User: The target is a Ferrimonas DNA primase/helicase Gp4 N-terminal bacteriophage T7-like domain-containing protein.

Target sequence: MRLQKIKAAANGNWCSIYAHLAIDVPKRGKQGPCPLCGGVDRFHYDDLEGRGTWHCRKCDGQQAGDGFSLVASYYGVSFNGSLELVARAIGMEE

Starting nanobody, numbered sequentially: EVQLVESGGGLVQAGGSLRLSCVASGIDSGLDNAAWYRQPPGNERDWVATIRDSRKAYADSVKGRFTVSRDNAKNTLYLQMNSLEPEDTATYYCWDNGRKIWGQGTLVTVSS

The two are predicted to dock like this:
């Protein structure tokens, strides 16, 4: 319900969402520094199916996920916290 | 060895205020990326508030009532809790996201 609306609104908008949340990612399809661990040239943002997908070979914890997972790991919030942050970034109430 | 110790919890009437503290020991730099979580009795731990560098974020349930802050000179993270409700009853935990360390928790009980 609310989750599905947020997912749908975020889909295809992850470059803007990351910028709004001050999460520096490399250009889509390019490798670069990881915003989570700082590893050089090990982070890839490929945005598969518009989901904001990413991969880092150097992270000790989660090494891949969708845009919500990156937000959660970056800010140290729960999954529900990542939904709230993303909803605010895309202009959705609650 | 880094340790986080929460304090300031206790029993308070609905509508009251409490200020929680989380003191970090064994660190040589501040709490630049830290958060408060809470675990209500019999429930899962929920995110409450985050401070990352100069940015603050709050869960919807506490926005406008709670304020997170820190004092780097004292290596201390604070949570000012105003307009407390019985639903805020929980054990409150300090989380250092940069170092991946939890505190031991401080219990807050809000009576009606």
């Amino acid at each position: 319900m609310r989750l599905q609306k947020i997912k749908a609104a975020a889909n295809g908008n992850w470059c803007s969402i990351y910028a709004h949340l001050a999460i520096d990612v490399p250009k889509r399809g390019k490798q670069g520094p990881c915003p989570l661990c700082g590893g050089v040239d090990r982070f890839h943002y490929d945005d598969l199916e518009g989901r904001g997908t990413w991969h880092c070979r150097k992270c000790d914890g989660q090494q891949a996920g969708d845009g919500f997972s990156l937000v959660a790991s970056y800010y140290g919030v729960s999954f529900n916290g990542s939904l709230e942050l993303v909803a605010r970034a895309i202009g959705m109430e609650e | 060895e880094v340790q986080l110790v929460e304090s300031g919890g206790g029993l308070v009437q609905a509508g009251g205020s409490l200020r929680l503290s989380c003191v970090a020991s064994g660190i040589d730099s501040g709490l630049d990326n830290a958060a408060w979580y809470r675990q209500p009795p019999g429930n899962e731990r929920d995110w409450v508030a985050t401070i990352r560098d100069s940015r603050k974020a709050y869960a919807d349930s506490v926005k406008g009532r709670f304020t997170v802050s820190r004092d780097n000179a004292k290596n201390t993270l604070y949570l000012q809790m105003n307009s407390l409700e019985p639903e805020d009853t929980a054990t409150y935990y300090c989380w250092d996201n940069g170092r991946k360390i939890w505190g031991q928790g401080t219990l807050v009980t809000v009576s009606s």

Reply: All structures here are model-generated, and their effects on binding are predicted, not measured.

User: The first trial is R52K+D53G+G98N. In the binder's CDR2, R52 packs against target Y74 and Y75 and hydrogen-bonds to Y74's backbone. Binder D53 and G98 make no lasting contact. What happens?

Reply: The predicted loss is large, with no reliable binding arrangement. Losing arginine's contacts could be responsible, but the substitutions cannot be separated here.

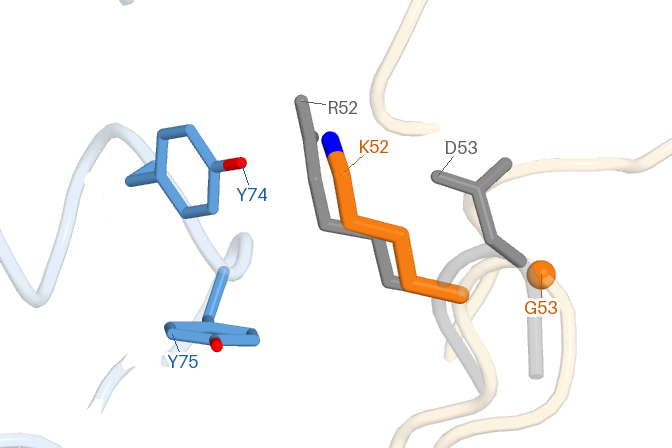
R52K and D53G overlaid on the parent's pose near target Y74 and Y75, with old side chains gray, new ones orange and target residues blue. These views use one predicted model apiece and draw its polar contacts as dashes; the text goes by what most predictions agree on, which may be fewer bonds.

User: What about K56I, at a CDR2 lysine with no consistent target contact?

Reply: It is predicted to diminish binding sharply. The binder finds no clear placement, which the contacts do not explain.

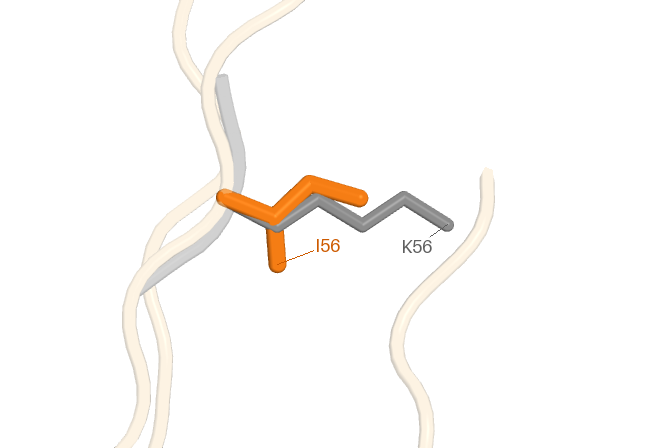
K56I overlaid on the parent's pose, with no target residue nearby.

User: And R52K alone, at the arginine lying against target Y74 and Y75?

Reply: The calculation strongly disfavors it, yielding no dependable complex. Lysine keeps the charge, so arginine's flat guanidinium group probably matters, being suited both to lying against aromatic rings and to donating hydrogen bonds.

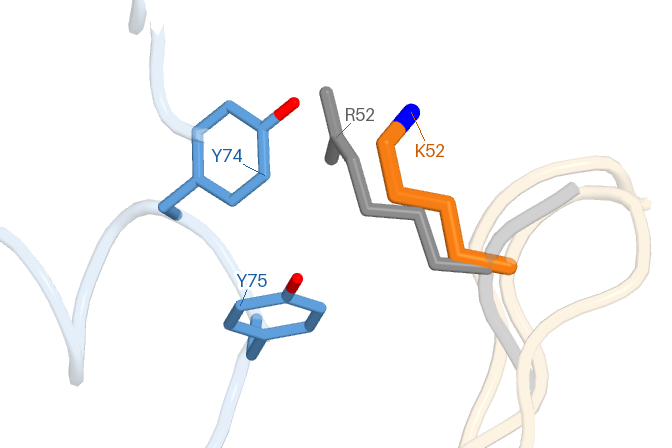
R52K overlaid on the parent's pose beside target Y74 and Y75.

User: Next is R55T. This CDR2 arginine only grazes target H20, A22 and Y75.

Reply: That gives a large predicted gain and becomes the parent. T55 packs against target Y75, and binder T50 gains a hydrogen bond to target G76's backbone. Binder D60 loses its backbone hydrogen bond with target E84, while binder K63 moves away from the like-charged target R88. A compact side chain may let the loop settle more closely.

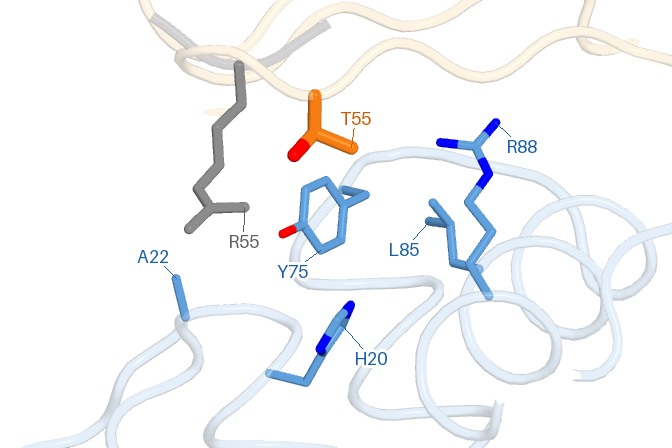
R55T with target H20, A22, Y75, L85 and R88.

User: How does N33H+N97M+K100Y fare? N33 in CDR1 hydrogen-bonds to target Y74's backbone. In CDR3, N97 bonds to the backbone of target S73 and Y74 and rests on G76, while K100 brushes target S73.

Reply: It is a much poorer predicted binder, without a trustworthy pose. Removing the amides that engage the target's backbone is a plausible cause, though no single substitution can be blamed.

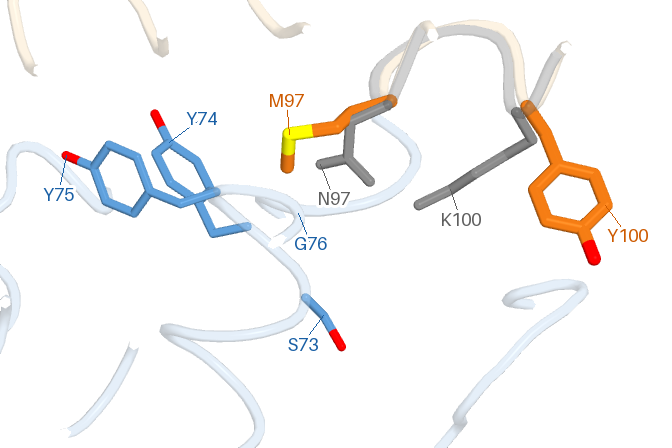
N97M and K100Y overlaid on the parent's pose near target S73 through G76.

User: What does N97F do, replacing the asparagine that contacts target S73, Y74 and G76?

Reply: It is computed to be very unfavorable, and the placement becomes uncertain. Phenylalanine's ring cannot supply those hydrogen bonds and may crowd the site.

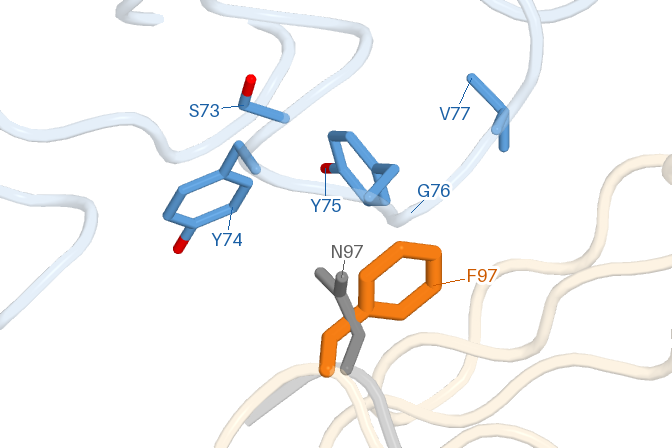
N97F overlaid on the parent's pose near target S73 through V77.

User: Consider S29A+G30N+D53G, in CDR1 and CDR2. None of the original residues steadily touches the target.

Reply: The combination is predicted to boost binding and is carried forward. The new residues make no steady contact either, and binder N33 loses its hydrogen bond to target Y74. Contacts leave the gain unexplained, though altered loop shape is possible.

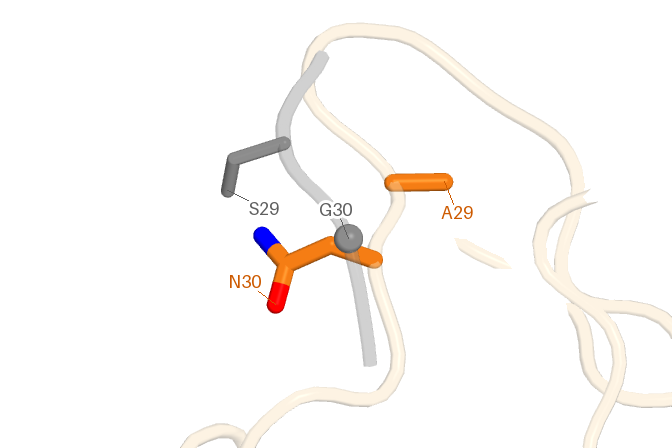
S29A and G30N, with the old binder overlaid on the new pose and no target residue nearby.

User: What about Y58F? In the parent, this CDR2 tyrosine just skims target E84.

Reply: Predicted binding is essentially unchanged, so the parent stays. F58 has no persistent contact, suggesting that the hydroxyl contributes little.

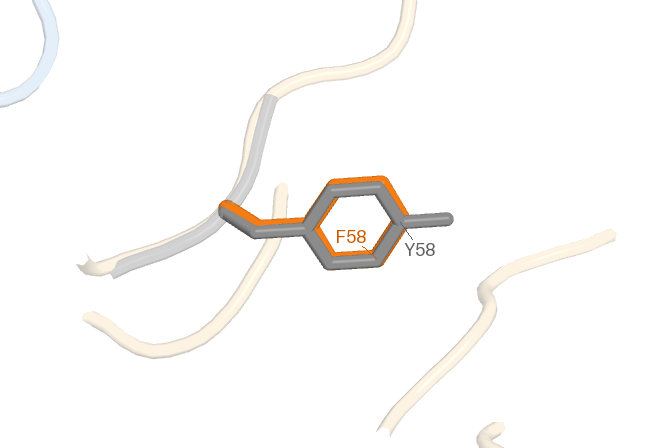
Y58F, with no target residue close enough to draw.

User: Now T50A+T55I+K100Y. Binder T50 hydrogen-bonds to the backbone of target Y75 and G76 and packs on Y75 and V77. Binder T55 leans on Y75, and K100 grazes target S73.

Reply: The calculation is about neutral, and the parent is kept. A50 makes only glancing contact, I55 still packs on target Y75, and Y100 meets target D60. Binder R52 loses a hydrogen bond to target Y74's side chain. New packing may offset the lost bonds.

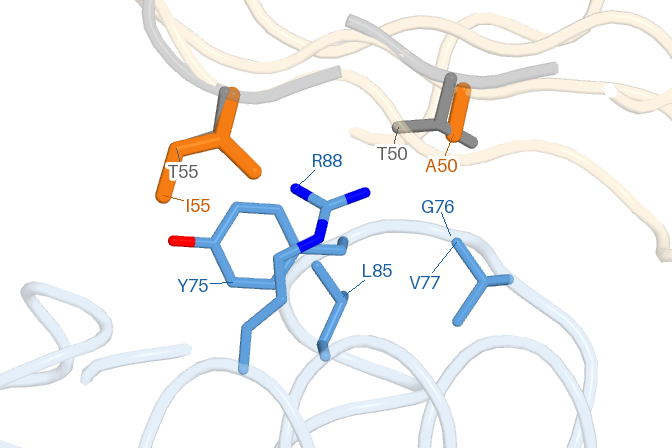
T50A and T55I with target Y75, G76, V77, L85 and R88.

User: And T50V+R52Y+K56E? Binder T50 and R52 bond to and pack along the target's Y74 to V77 stretch, while K56 now makes a backbone hydrogen bond with target R88.

Reply: This brings a large predicted loss. V50 and Y52 keep the packing but lose the hydrogen bonds, and E56 retains the backbone link. Binder N33 regains its bond to target Y74, while binder W47 leaves target S78. Packing alone seems insufficient, although the substitutions' individual effects are unresolved.

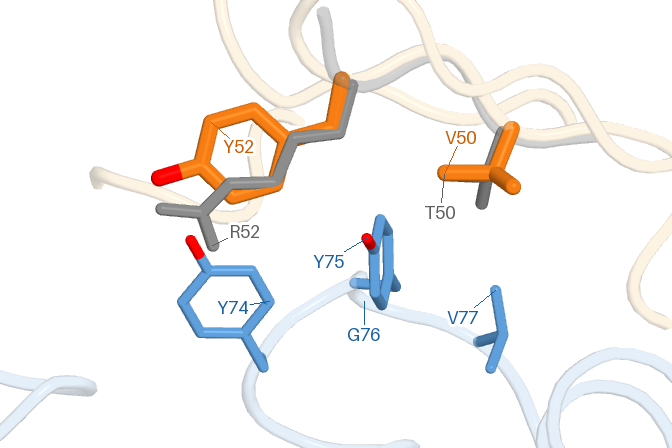
T50V and R52Y with target Y74 through V77.

User: How about A57L, where the CDR2 alanine sits against target L85?

Reply: It is a better predicted binder and becomes the parent. Leucine reaches both target Y75 and L85, probably filling a hydrophobic space more fully. Framework Y37 gains packing on target G76 and V77 and a bond to S78's backbone. Meanwhile, binder T50 loses its G76 bond and V77 packing, and binder W47 loses contact with S78.

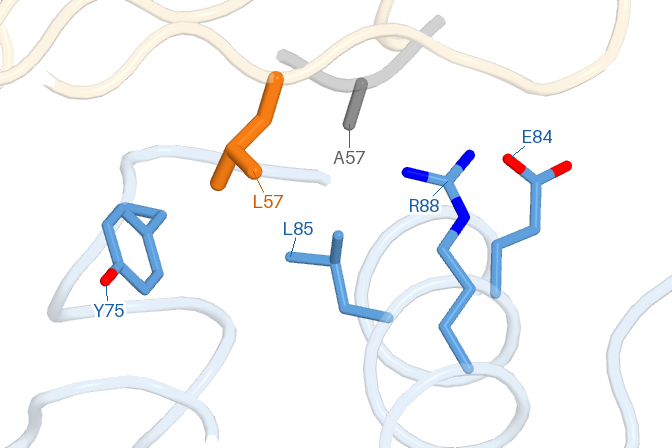
A57L with target Y75, E84, L85 and R88.

User: What does N97S do? The asparagine still bonds to the backbone of target S73 and Y74 and rests on G76.

Reply: It is heavily disfavored by the calculation, with no convincing complex. Serine is polar but probably too short to reproduce the amide's bonds.

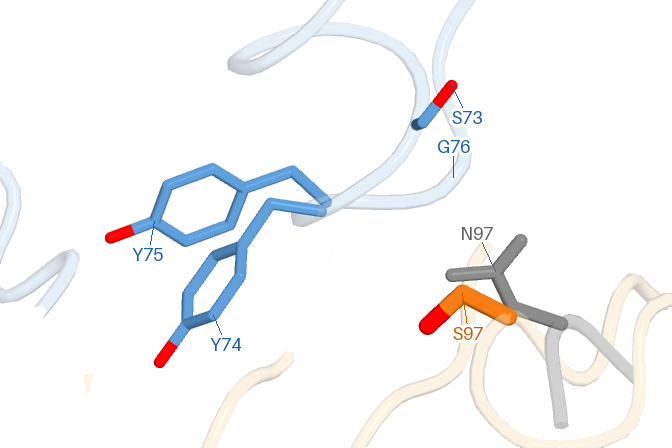
N97S with target S73 through G76.

User: And W95D, at the CDR3 tryptophan covering target G76?

Reply: Predicted binding falls steeply, and no settled pose emerges. Glycine leaves backbone exposed for a broad ring to cover, whereas aspartate likely removes that cover and puts a charge in its place.

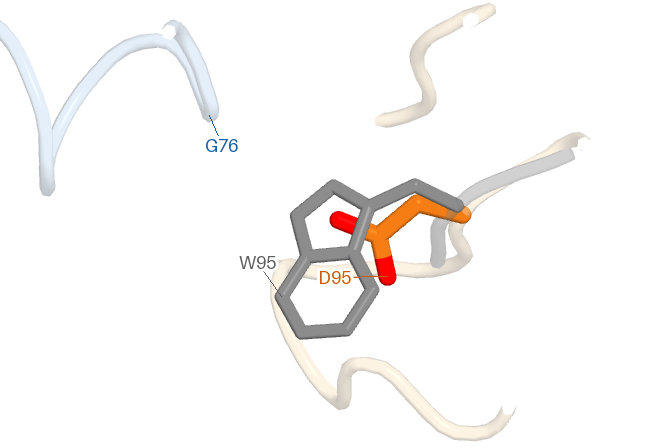
W95D overlaid on the parent's pose beside target G76.

User: What about Y58K? Binder Y58 now hydrogen-bonds through its backbone to target R88.

Reply: There is no appreciable predicted change, so tyrosine stays. K58 makes the same bond. Since phenylalanine is also tolerated, the side chain appears to matter little.

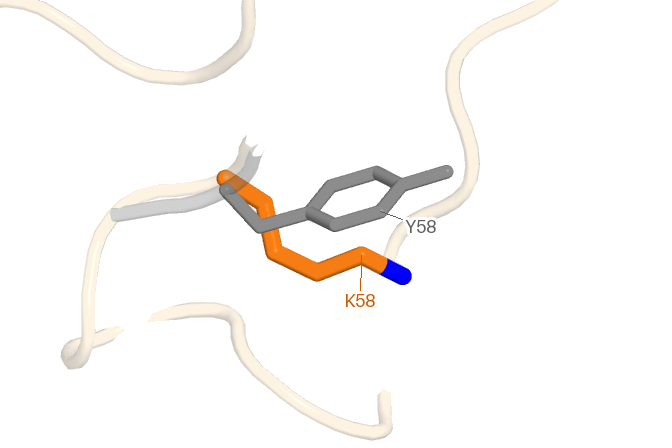
Y58K, with no target residue close enough to draw.

User: How does L57R fare, replacing the leucine packed against target Y75 and L85?

Reply: It is computed to be strongly unfavorable, leaving the binder without a credible position. A long, charged side chain probably suits this hydrophobic patch poorly, which fits leucine's advantage over alanine.

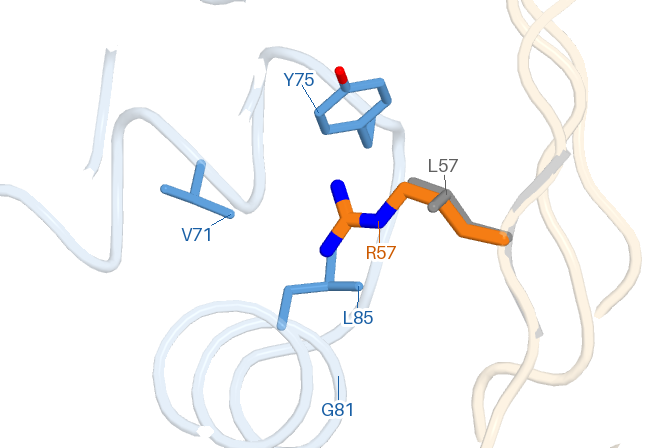
L57R overlaid on the parent's pose near target V71, Y75, G81 and L85.

User: And N97T, at the asparagine touching target G76 and bonded to S73 and Y74?

Reply: It is predicted to diminish binding, so the parent stands. T97 keeps the G76 packing but loses the hydrogen bonds, and framework D46 loses its bond to target N80. Threonine's methyl may preserve some fit, but like the other replacements it lacks asparagine's amide.

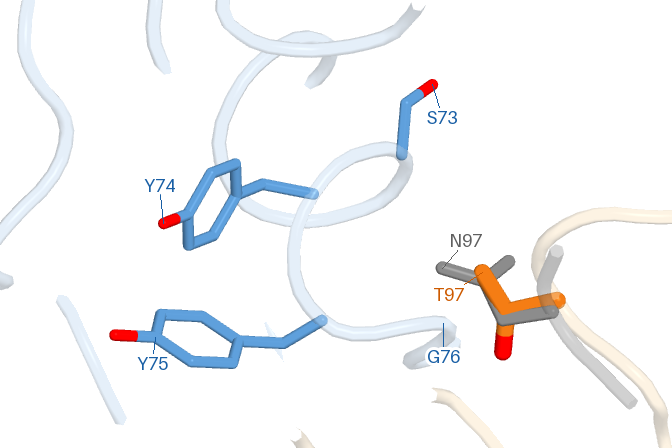
N97T with target S73 through G76.

User: Which design is best overall, and what does this target want?

Reply: The best carries S29A+G30N+D53G+R55T+A57L, a large predicted gain over the start, with a confidently modelled interface.

Final sequence: EVQLVESGGGLVQAGGSLRLSCVASGIDANLDNAAWYRQPPGNERDWVATIRGSTKLYADSVKGRFTVSRDNAKNTLYLQMNSLEPEDTATYYCWDNGRKIWGQGTLVTVSS

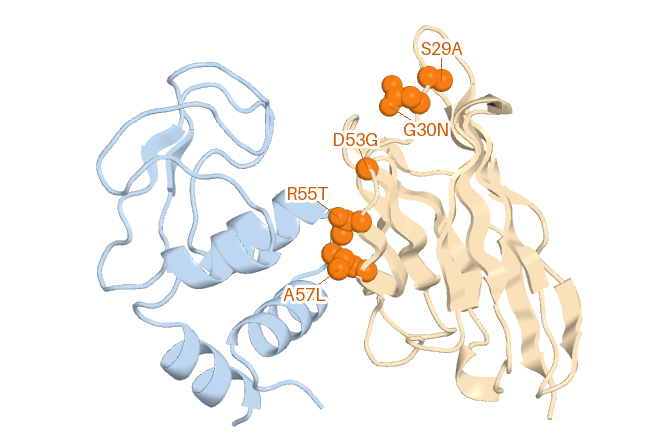
The final complex, with the target pale blue, the binder pale orange and side chains differing from the start as orange spheres.

The predictions favor hydrogen bonds to the target's exposed backbone from S73 to S78, surrounded by close packing. On the binder, that means asparagine at 97 and arginine at 52, supported by N33, Y37 and T50. They also favor tryptophan at 95 over target G76, leucine at 57 against target Y75 and L85, and compact threonine over arginine at 55.

The framework contributes too, though no trial tests it. Binder W47 packs on target V77 and G81, binder D46 bonds to target S78 and N80, and binder D60 forms a salt bridge with target R88.

Binder position 58 is tolerant in the predictions. They argue against introducing charge at 57 or 95, putting isoleucine at 56, or replacing R52 or N97, even with chemically similar residues.